# Reading a minibinder interface through its substitutions

The surface this binder covers is a stretch of beta strands and neighboring loops on a target identified as a regulatory protein. The strands carry several arginines among smaller residues, while the loops mix hydrophobic and charged side chains. The binder is a helical miniprotein of 68 residues.

Target sequence: MSTRTFRITVRGVFDGLGAEQRAELLARAAEHDILRAAFTPEGHLSYDVAARPAFTFRFVDSGEEEEDILEASERAEEAAKAWLTERGYGYKNLRSQAEDLSQAPLGKRQRRAAARKTA

Starting binder sequence: DEVFRLFEEDMRWYVGDAEDEEELEEVLREMKKIEKEMAGDPEFVRKIRKLVVEVRAQFEEVMRRRRQ

Here is the predicted structure of the unmutated complex.
């Protein structure tokens, strides 16, 4: 059985933050700079609340079957919610997107263009 | 490289969430800030500048459709 690698992105918007909560996020903003973004098993959090209240969590996970991506997405969403809930941060518009790296070949158009250039 | 891809994904998401020109300008200011931080990496700067043009065009097309 081949191991499949999944990348899950969970995005949303901070909502209803108090002054102390906003100050906490601002104080740690350097740790969450987008230039430091990565996919990690524990979930890497990126934000710039000084500019916008948006956040992005990035997870790497794995499975054996194509369908396992659904459970990986659920785990990622739950982990993101847990991180926020543990800190009392409100949020809205939480959405996830997932990619199976085993199923991300070059697009059909890109393959045709490459073949034509070689010819 | 990987960092630019993740940056691009976030910026496109923010632009897609923008409802008016002011919100677009907030995103563009963030992109300009990152461009300055990456001034020592000319390739990254080139990619950011290209992305700025692309997201402005996307936003303008969306706004044009709304007026129809």
């Amino acid at each position: 059985m081949s191991t499949r690698t999944f990348r899950i992105t969970v995005r949303g918007v901070f909502d209803g933050l108090g002054a102390e909560q906003r100050a906490e996020l601002l104080a740690r903003a350097a740790e969450h700079d987008i230039l430091r973004a990565a996919f990690t098993p524990e979930g890497h959090l990126s934000y710039d609340v000084a500019a916008r209240p948006a956040f992005t969590f990035r997870f790497v996970d794995s499975g054996e079957e194509e369908e396992d991506i659904l459970e990986a997405s659920e785990r990622a969403e739950e982990a993101a919610k847990a991180w926020l809930t543990e800190r009392g941060y409100g949020y809205k518009n939480l959405r996830s997107q997932a990619e199976d790296l085993s199923q991300a070949p070059l697009g059909k158009r890109q393959r045709r263009a490459a073949a034509r250039k070689t010819a | 490289d990987e960092v630019f891809r993740l940056f691009e994904e976030d910026m496109r998401w923010y632009v897609g969430d923008a409802e008016d020109e002011e919100e677009l300008e907030e995103v563009l200011r963030e992109m300009k800030k990152i461009e300055k931080e990456m001034a020592g990496d000319p390739e990254f700067v080139r990619k950011i500048r290209k992305l700025v043009v692309e997201v402005r065009a996307q936003f303008e097309e969306v706004m044009r459709r709304r007026r129809q």

Every structure and outcome here is a model's prediction, not an experimental finding. Each variant is made from, and compared with, the best design so far, called the working design. At first this is the starting binder, which the model cannot place reliably on the target.

## The binder's first and second helices

Q: p.Asp10Leu replaces an acid in the binder's first helix that has no reliable contacts to report. Is predicted binding better, worse or the same?

A: Worse, so Asp10 stays. The variant also lacks a settled position on the target, and contacts cannot explain why trading a charge for a hydrophobic group is unfavorable.

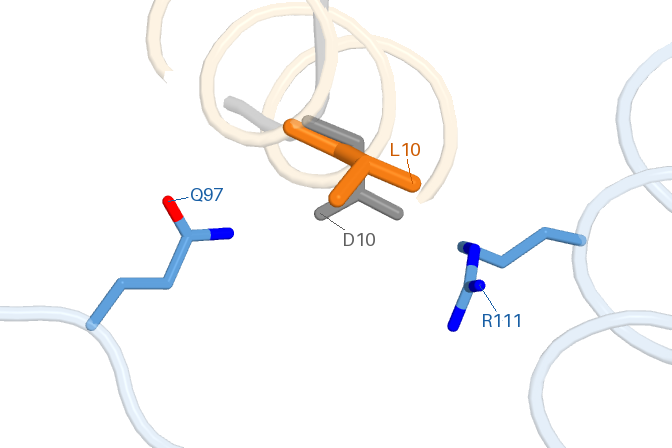
The p.Asp10Leu site near target Gln97 and Arg111, with the old binder laid onto the new pose, the old side chain gray, the new one orange and target residues blue. In every panel, a dashed line is a polar contact in that particular model; a bond that most other predictions lack is treated as absent in the text.

Q: p.Ile34Thr puts a smaller, polar residue in the binder's second helix, where the isoleucine's partners are uncertain. Is the variant expected to bind more tightly or more loosely?

A: Neither; it is predicted to bind about as well, and binder Ile34 stays. The placement remains unresolved, so this says little about what the position needs.

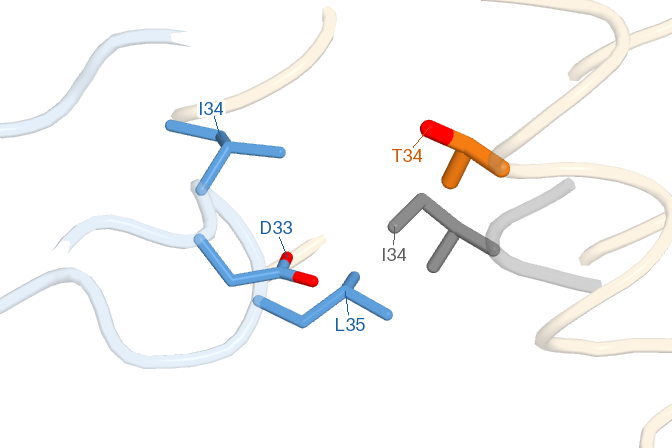
The binder's p.Ile34Thr substitution with target Asp33, Ile34 and Leu35.

Q: p.Trp13Lys exchanges a first-helix aromatic, with no dependable contacts, for a flexible positive side chain. Does predicted binding go up, go down or stay flat?

A: Flat. Lys13 is modelled against target Arg11, but the contact brings no advantage, perhaps because both are positive. The substitution is not kept.

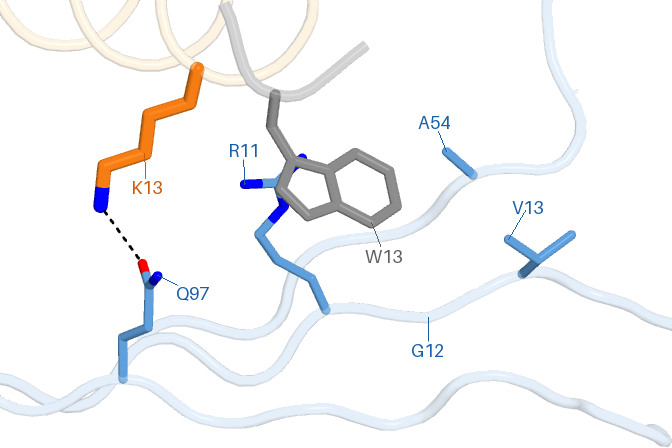
The p.Trp13Lys site with target Arg11, Gly12, Val13, Ala54 and Gln97.

Q: p.Leu6Asp places an acid in the first helix, replacing a leucine whose partners are likewise undefined. Does it leave predicted binding intact?

A: Yes, essentially untouched. Asp6 lies against target Arg58, forming a salt bridge and a backbone hydrogen bond. The cost of stripping water from the charges may cancel the benefit. Leu6 stays.

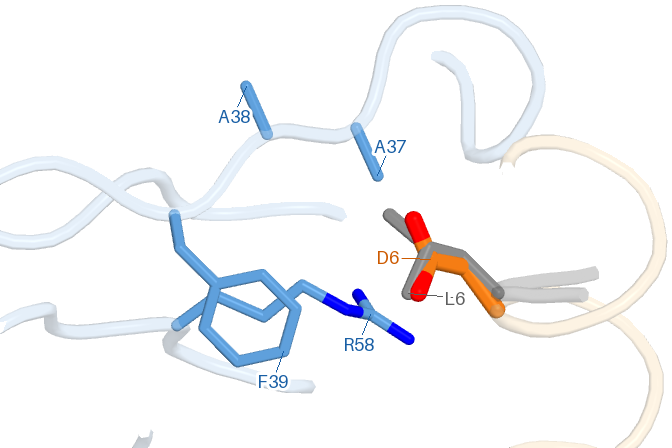
The p.Leu6Asp site with target Ala37, Ala38, Phe39 and Arg58.

Q: p.Tyr14Phe removes the hydroxyl from a first-helix ring with no established contacts. Does it help predicted binding, hurt it, or make no difference?

A: It helps greatly, and this variant becomes the working design. Phe14 rests against target Arg52 and Ala54. An alanine methyl and an arginine's carbon chain plausibly suit a plain ring better than one whose hydroxyl needs water or a hydrogen-bond partner.

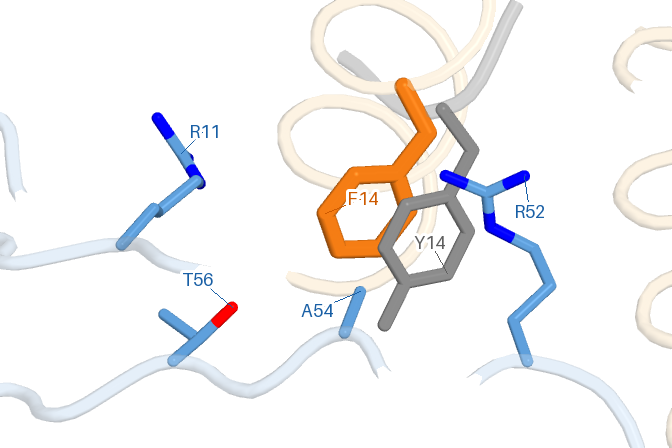
The p.Tyr14Phe site with target Arg11, Arg52, Ala54 and Thr56.

## The target's strand arginines and its Asp33 loop

Q: p.Asp17Glu lengthens a first-helix acid that forms a salt bridge with target Arg95. Is the predicted result better, worse or the same?

A: The same. Glu17 makes that bridge too, suggesting that the flexible arginine accommodates either length. The working design keeps Asp17.

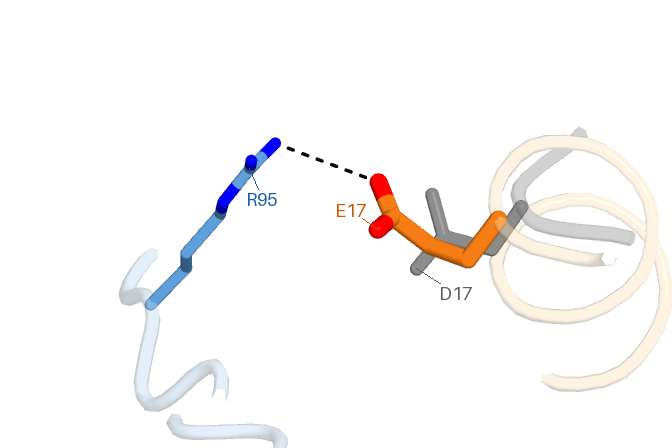
The p.Asp17Glu site with target Arg95.

Q: p.Val3Ile and p.Glu37Arg come together. Val3, in the first helix, touches target Leu35, and Glu37, in the second, sits near the like charge of target Asp33. Is binding expected to be tighter or looser?

A: Tighter, in the prediction, and both are carried forward. Ile3 still touches target Leu35, while Arg37 forms a salt bridge with target Asp33 and also leans on that leucine. Turning repulsion into attraction is a likely contributor, though this variant does not separate the two substitutions.

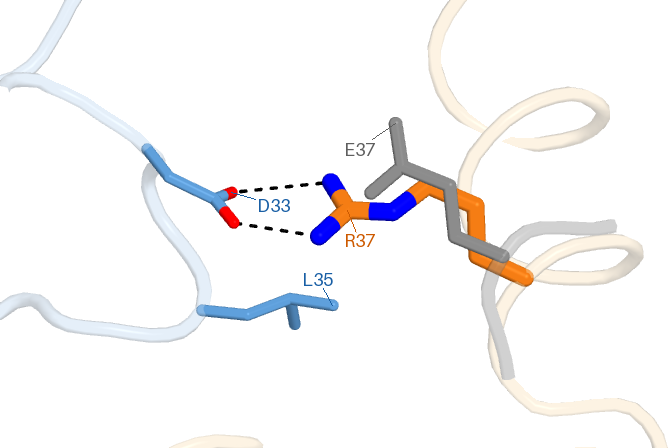
The p.Glu37Arg site with target Asp33 and Leu35.

Q: p.Trp13Phe shrinks the binder ring that now lies against target Arg11 and Arg95. Is predicted binding up, down or flat?

A: Flat, and Trp13 stays. Phe13 touches the same arginines, so the larger ring system appears unnecessary for this packing.

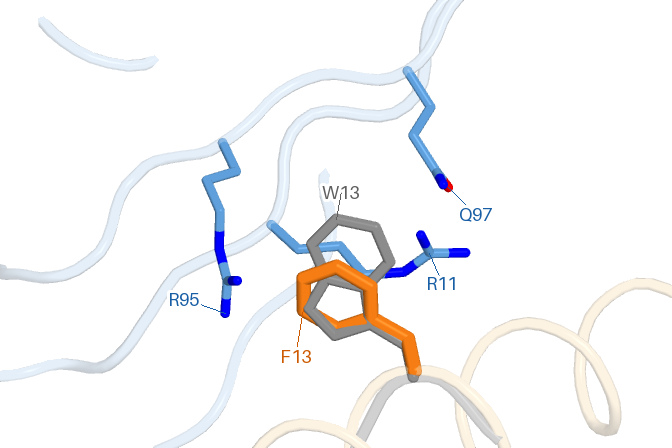
The p.Trp13Phe site with target Arg11, Arg95 and Gln97.

Q: p.Trp13Tyr replaces that same tryptophan, against target Arg11 and Arg95, with a ring bearing a hydroxyl. Does it leave predicted binding intact?

A: Yes, and it improves it, so Tyr13 joins the working design. It packs against target Arg11 and Gln97 and hydrogen-bonds to target Arg95. Since phenylalanine brings no gain here, the hydroxyl probably makes the difference. Adjacent binder positions 13 and 14 thus have opposite preferences for the same small group.

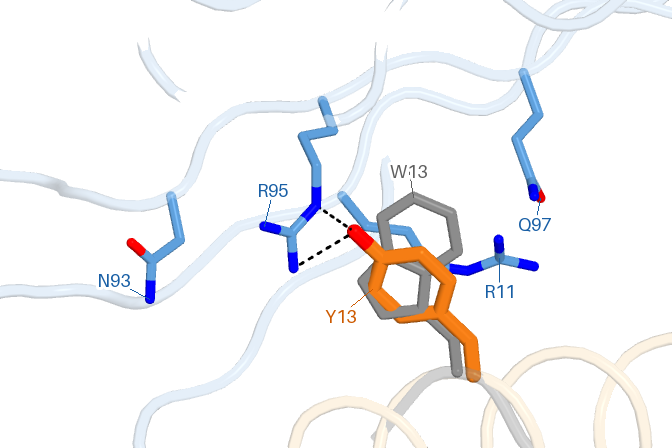
The p.Trp13Tyr site with target Arg11, Asn93, Arg95 and Gln97.

Q: p.Arg37Asn puts a short, uncharged amide in place of the arginine that pairs with target Asp33 and touches target Leu35. Is it predicted to help, hurt or be neutral?

A: It hurts, and Arg37 stays. Asn37 makes no lasting contact with the target. Binder Ile34 now meets the target's own Ile34, but that apparently cannot replace the lost salt bridge and packing.

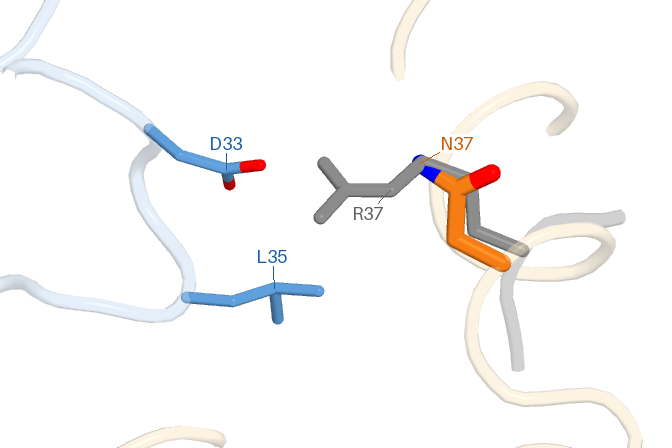
The p.Arg37Asn site with target Asp33 and Leu35.

## The target loops along the second helix

Q: p.Glu30Trp puts a large aromatic in the second helix. Glu30 forms a salt bridge with target Arg52 but also lies near the negative target Asp48. Is predicted binding better, worse or the same?

A: The same, so Glu30 stays. Trp30 lies across target Asp48, Ala51 and Arg52. Binder Glu23 and Glu26 gain salt bridges to that arginine, binder Phe14 loses contact with it, and the Ile34 residues of the two chains meet. The gains and losses may simply balance.

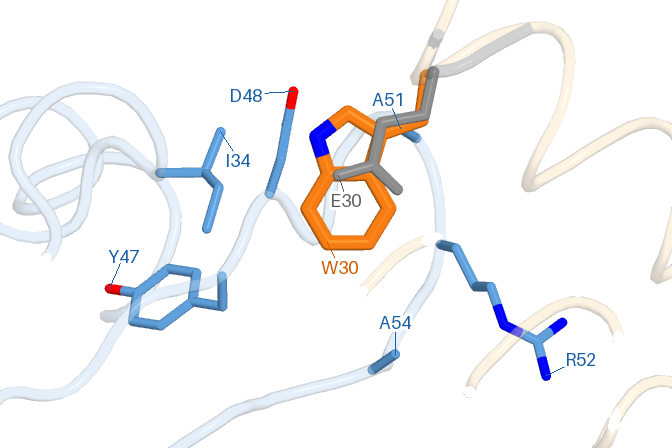
The p.Glu30Trp site with target Ile34, Tyr47, Asp48, Ala51, Arg52 and Ala54.

Q: p.Arg37Lys changes the positive residue that reaches target Asp33 and Leu35. Should the variant be expected to bind more tightly or more loosely?

A: Neither; modelled binding is about equal, and Arg37 remains. Lys37 preserves both interactions, while binder Lys33 gains contact with target Asp48 and binder Ile34 with target Ile34. Taken with the asparagine result, this suggests that reach and positive charge matter more than the particular end group.

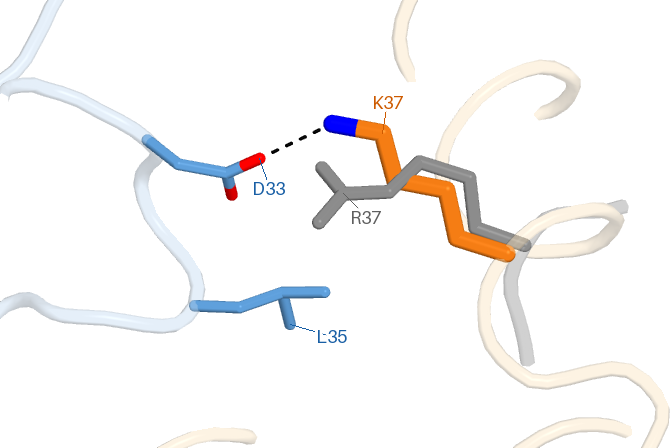
The p.Arg37Lys site with target Asp33 and Leu35.

Q: p.Met11Ala, p.Asp17Glu, p.Glu30Trp and p.Met31Val are combined. In the first helix, Met11 only grazes target Arg52 and Asp17 pairs with target Arg95. In the second, Glu30 bridges to target Arg52 near target Asp48, and Met31 has no persistent target contact. Is predicted binding up, down or flat?

A: Up, and all four enter the working design. Trp30 covers target Ile34, Asp48, Ala51 and Arg52, Glu17 keeps the bridge to target Arg95, and Ala11 and Val31 have no regular target partner. The two Ile34 residues meet, while binder Tyr13 loses its hydrogen bond to target Arg95 and binder Val27 loses contact with target Arg52.

No single substitution can take the credit. Both p.Asp17Glu and p.Glu30Trp are neutral when tried alone, so one possibility is that the smaller residues at 11 and 31 let the helices settle differently around the tryptophan.

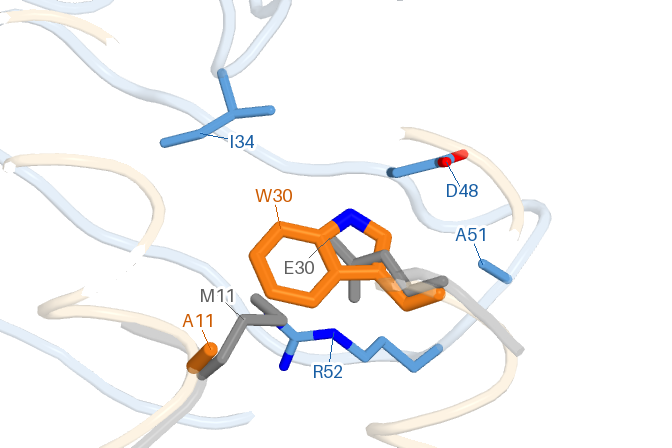
The p.Glu30Trp and p.Met11Ala sites with target Ile34, Asp48, Ala51 and Arg52.

Q: p.Trp30Phe reduces the ring system spanning target Ile34, Asp48, Ala51 and Arg52. Does it leave predicted binding intact?

A: No, it impairs it, and Trp30 stays. Phe30 retains target Ile34 and Asp48 but no longer reaches target Ala51 or Arg52. In this design, the breadth of tryptophan seems necessary to span the patch.

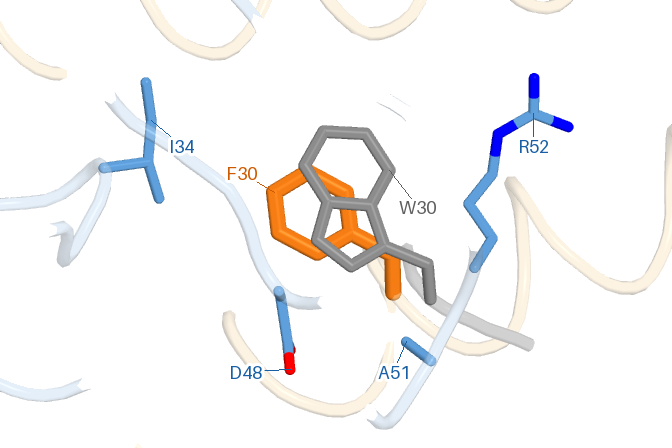
The p.Trp30Phe site with target Ile34, Asp48, Ala51 and Arg52.

## Target Ile34 and the surroundings of the interface

Q: p.Phe7Glu puts an acid in place of a first-helix ring that rests on target Ile34. Does the prediction rate it helpful, harmful or neutral?

A: Harmful, by a large margin, so Phe7 stays. Glu7 scarcely reaches the isoleucine, and binder Tyr13 loses its packing against target Gln97. The likely cost is lost hydrophobic contact plus a charge in nonpolar surroundings. Even on an arginine-rich target, an acid needs a suitable local partner.

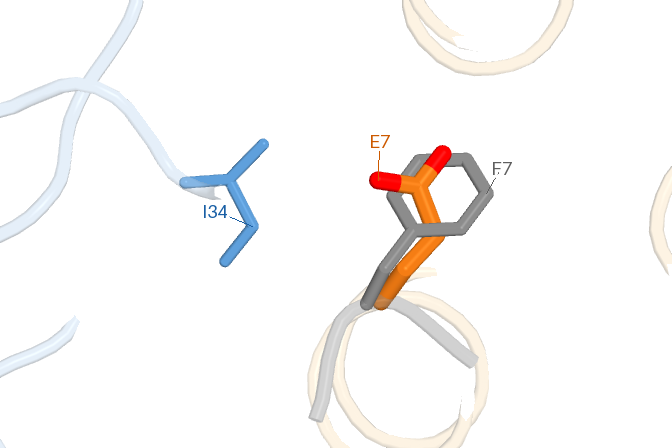
The p.Phe7Glu site with target Ile34.

Q: p.Leu24Phe and p.Ala57Val enlarge residues in the second and third helices, neither in regular contact with the target. Is predicted binding better, worse or the same?

A: The same, and neither is kept. The new side chains do not engage the target either, which probably explains the lack of effect.

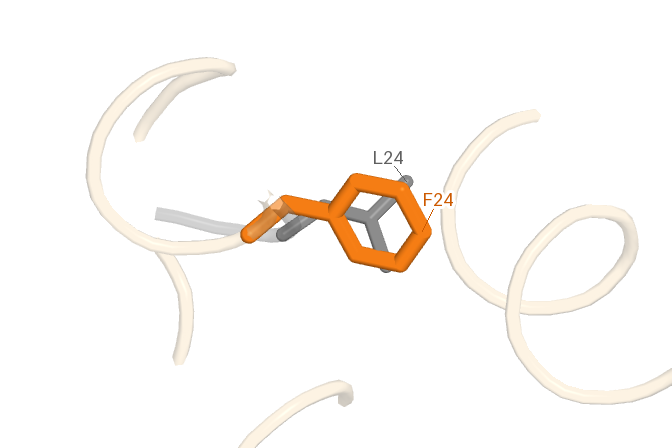
The p.Leu24Phe site, with no target residue close enough to draw.

Q: p.Lys36Arg swaps positive residues in the second helix, where Lys36 has no stable target partner. Is modelled binding tighter or looser?

A: Neither; it is about equal, and Lys36 stays. Arg36 also finds no partner. A helix turns about 100 degrees per residue, so this side chain probably points away from the loop that binder Arg37 reaches.

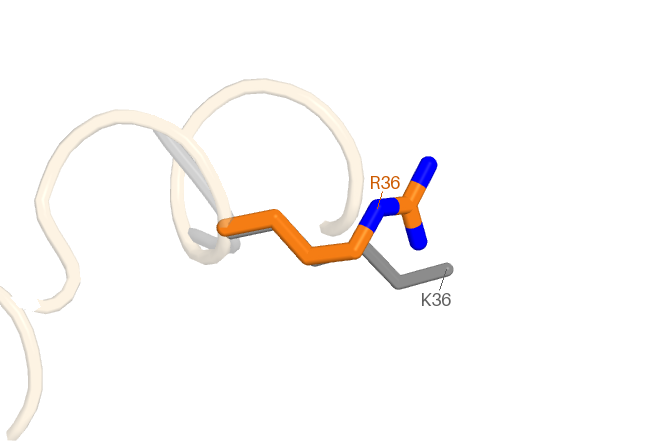
The p.Lys36Arg site, with no target residue near enough to show.

## The interface as a whole

The best design overall is the variant that adds p.Met11Ala, p.Asp17Glu, p.Glu30Trp and p.Met31Val to the earlier p.Tyr14Phe, p.Val3Ile, p.Glu37Arg and p.Trp13Tyr. It is predicted to bind far better than the starting binder, and the model places it on the target with confidence.

Final binder sequence: DEIFRLFEEDARYFVGEAEDEEELEEVLRWVKKIEKRMAGDPEFVRKIRKLVVEVRAQFEEVMRRRRQ

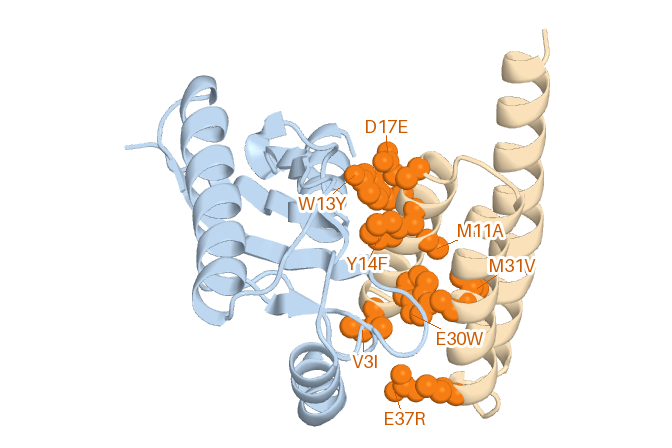
The whole final complex, with the target pale blue, the binder pale orange and side chains that differ from the start as orange spheres.

Along the target's strands, the predictions favor acids and aromatic rings on the binder's first helix. Binder Asp10 forms salt bridges with target Arg11 and Arg58 and a hydrogen bond with target Thr56. Binder Glu2 pairs with target Arg7, and either acid at position 17 pairs with target Arg95. Tyrosine is preferred at 13, against target Arg11 and Gln97, although its hydrogen bond is absent from the final model. Phenylalanine is strongly preferred over tyrosine at 14, against target Arg11, Arg52 and Ala54.

Over the loops, the predictions favor hydrophobic cover with matched charges beside it. Binder Ile3, Phe7, Ile34 and Met38 gather around target Ile34 and Leu35, and binder Leu6 meets target Ala37, Phe39 and Arg58. Position 30 suits a broad tryptophan, at least alongside binder Ala11 and Val31. Position 37 suits arginine or lysine facing target Asp33, while binder Lys33 pairs with target Asp48.

Above all, the predictions argue against replacing binder Phe7 with an acid. They also disfavor leucine at 10, a short neutral residue at 37, and trimming the tryptophan at 30 to phenylalanine.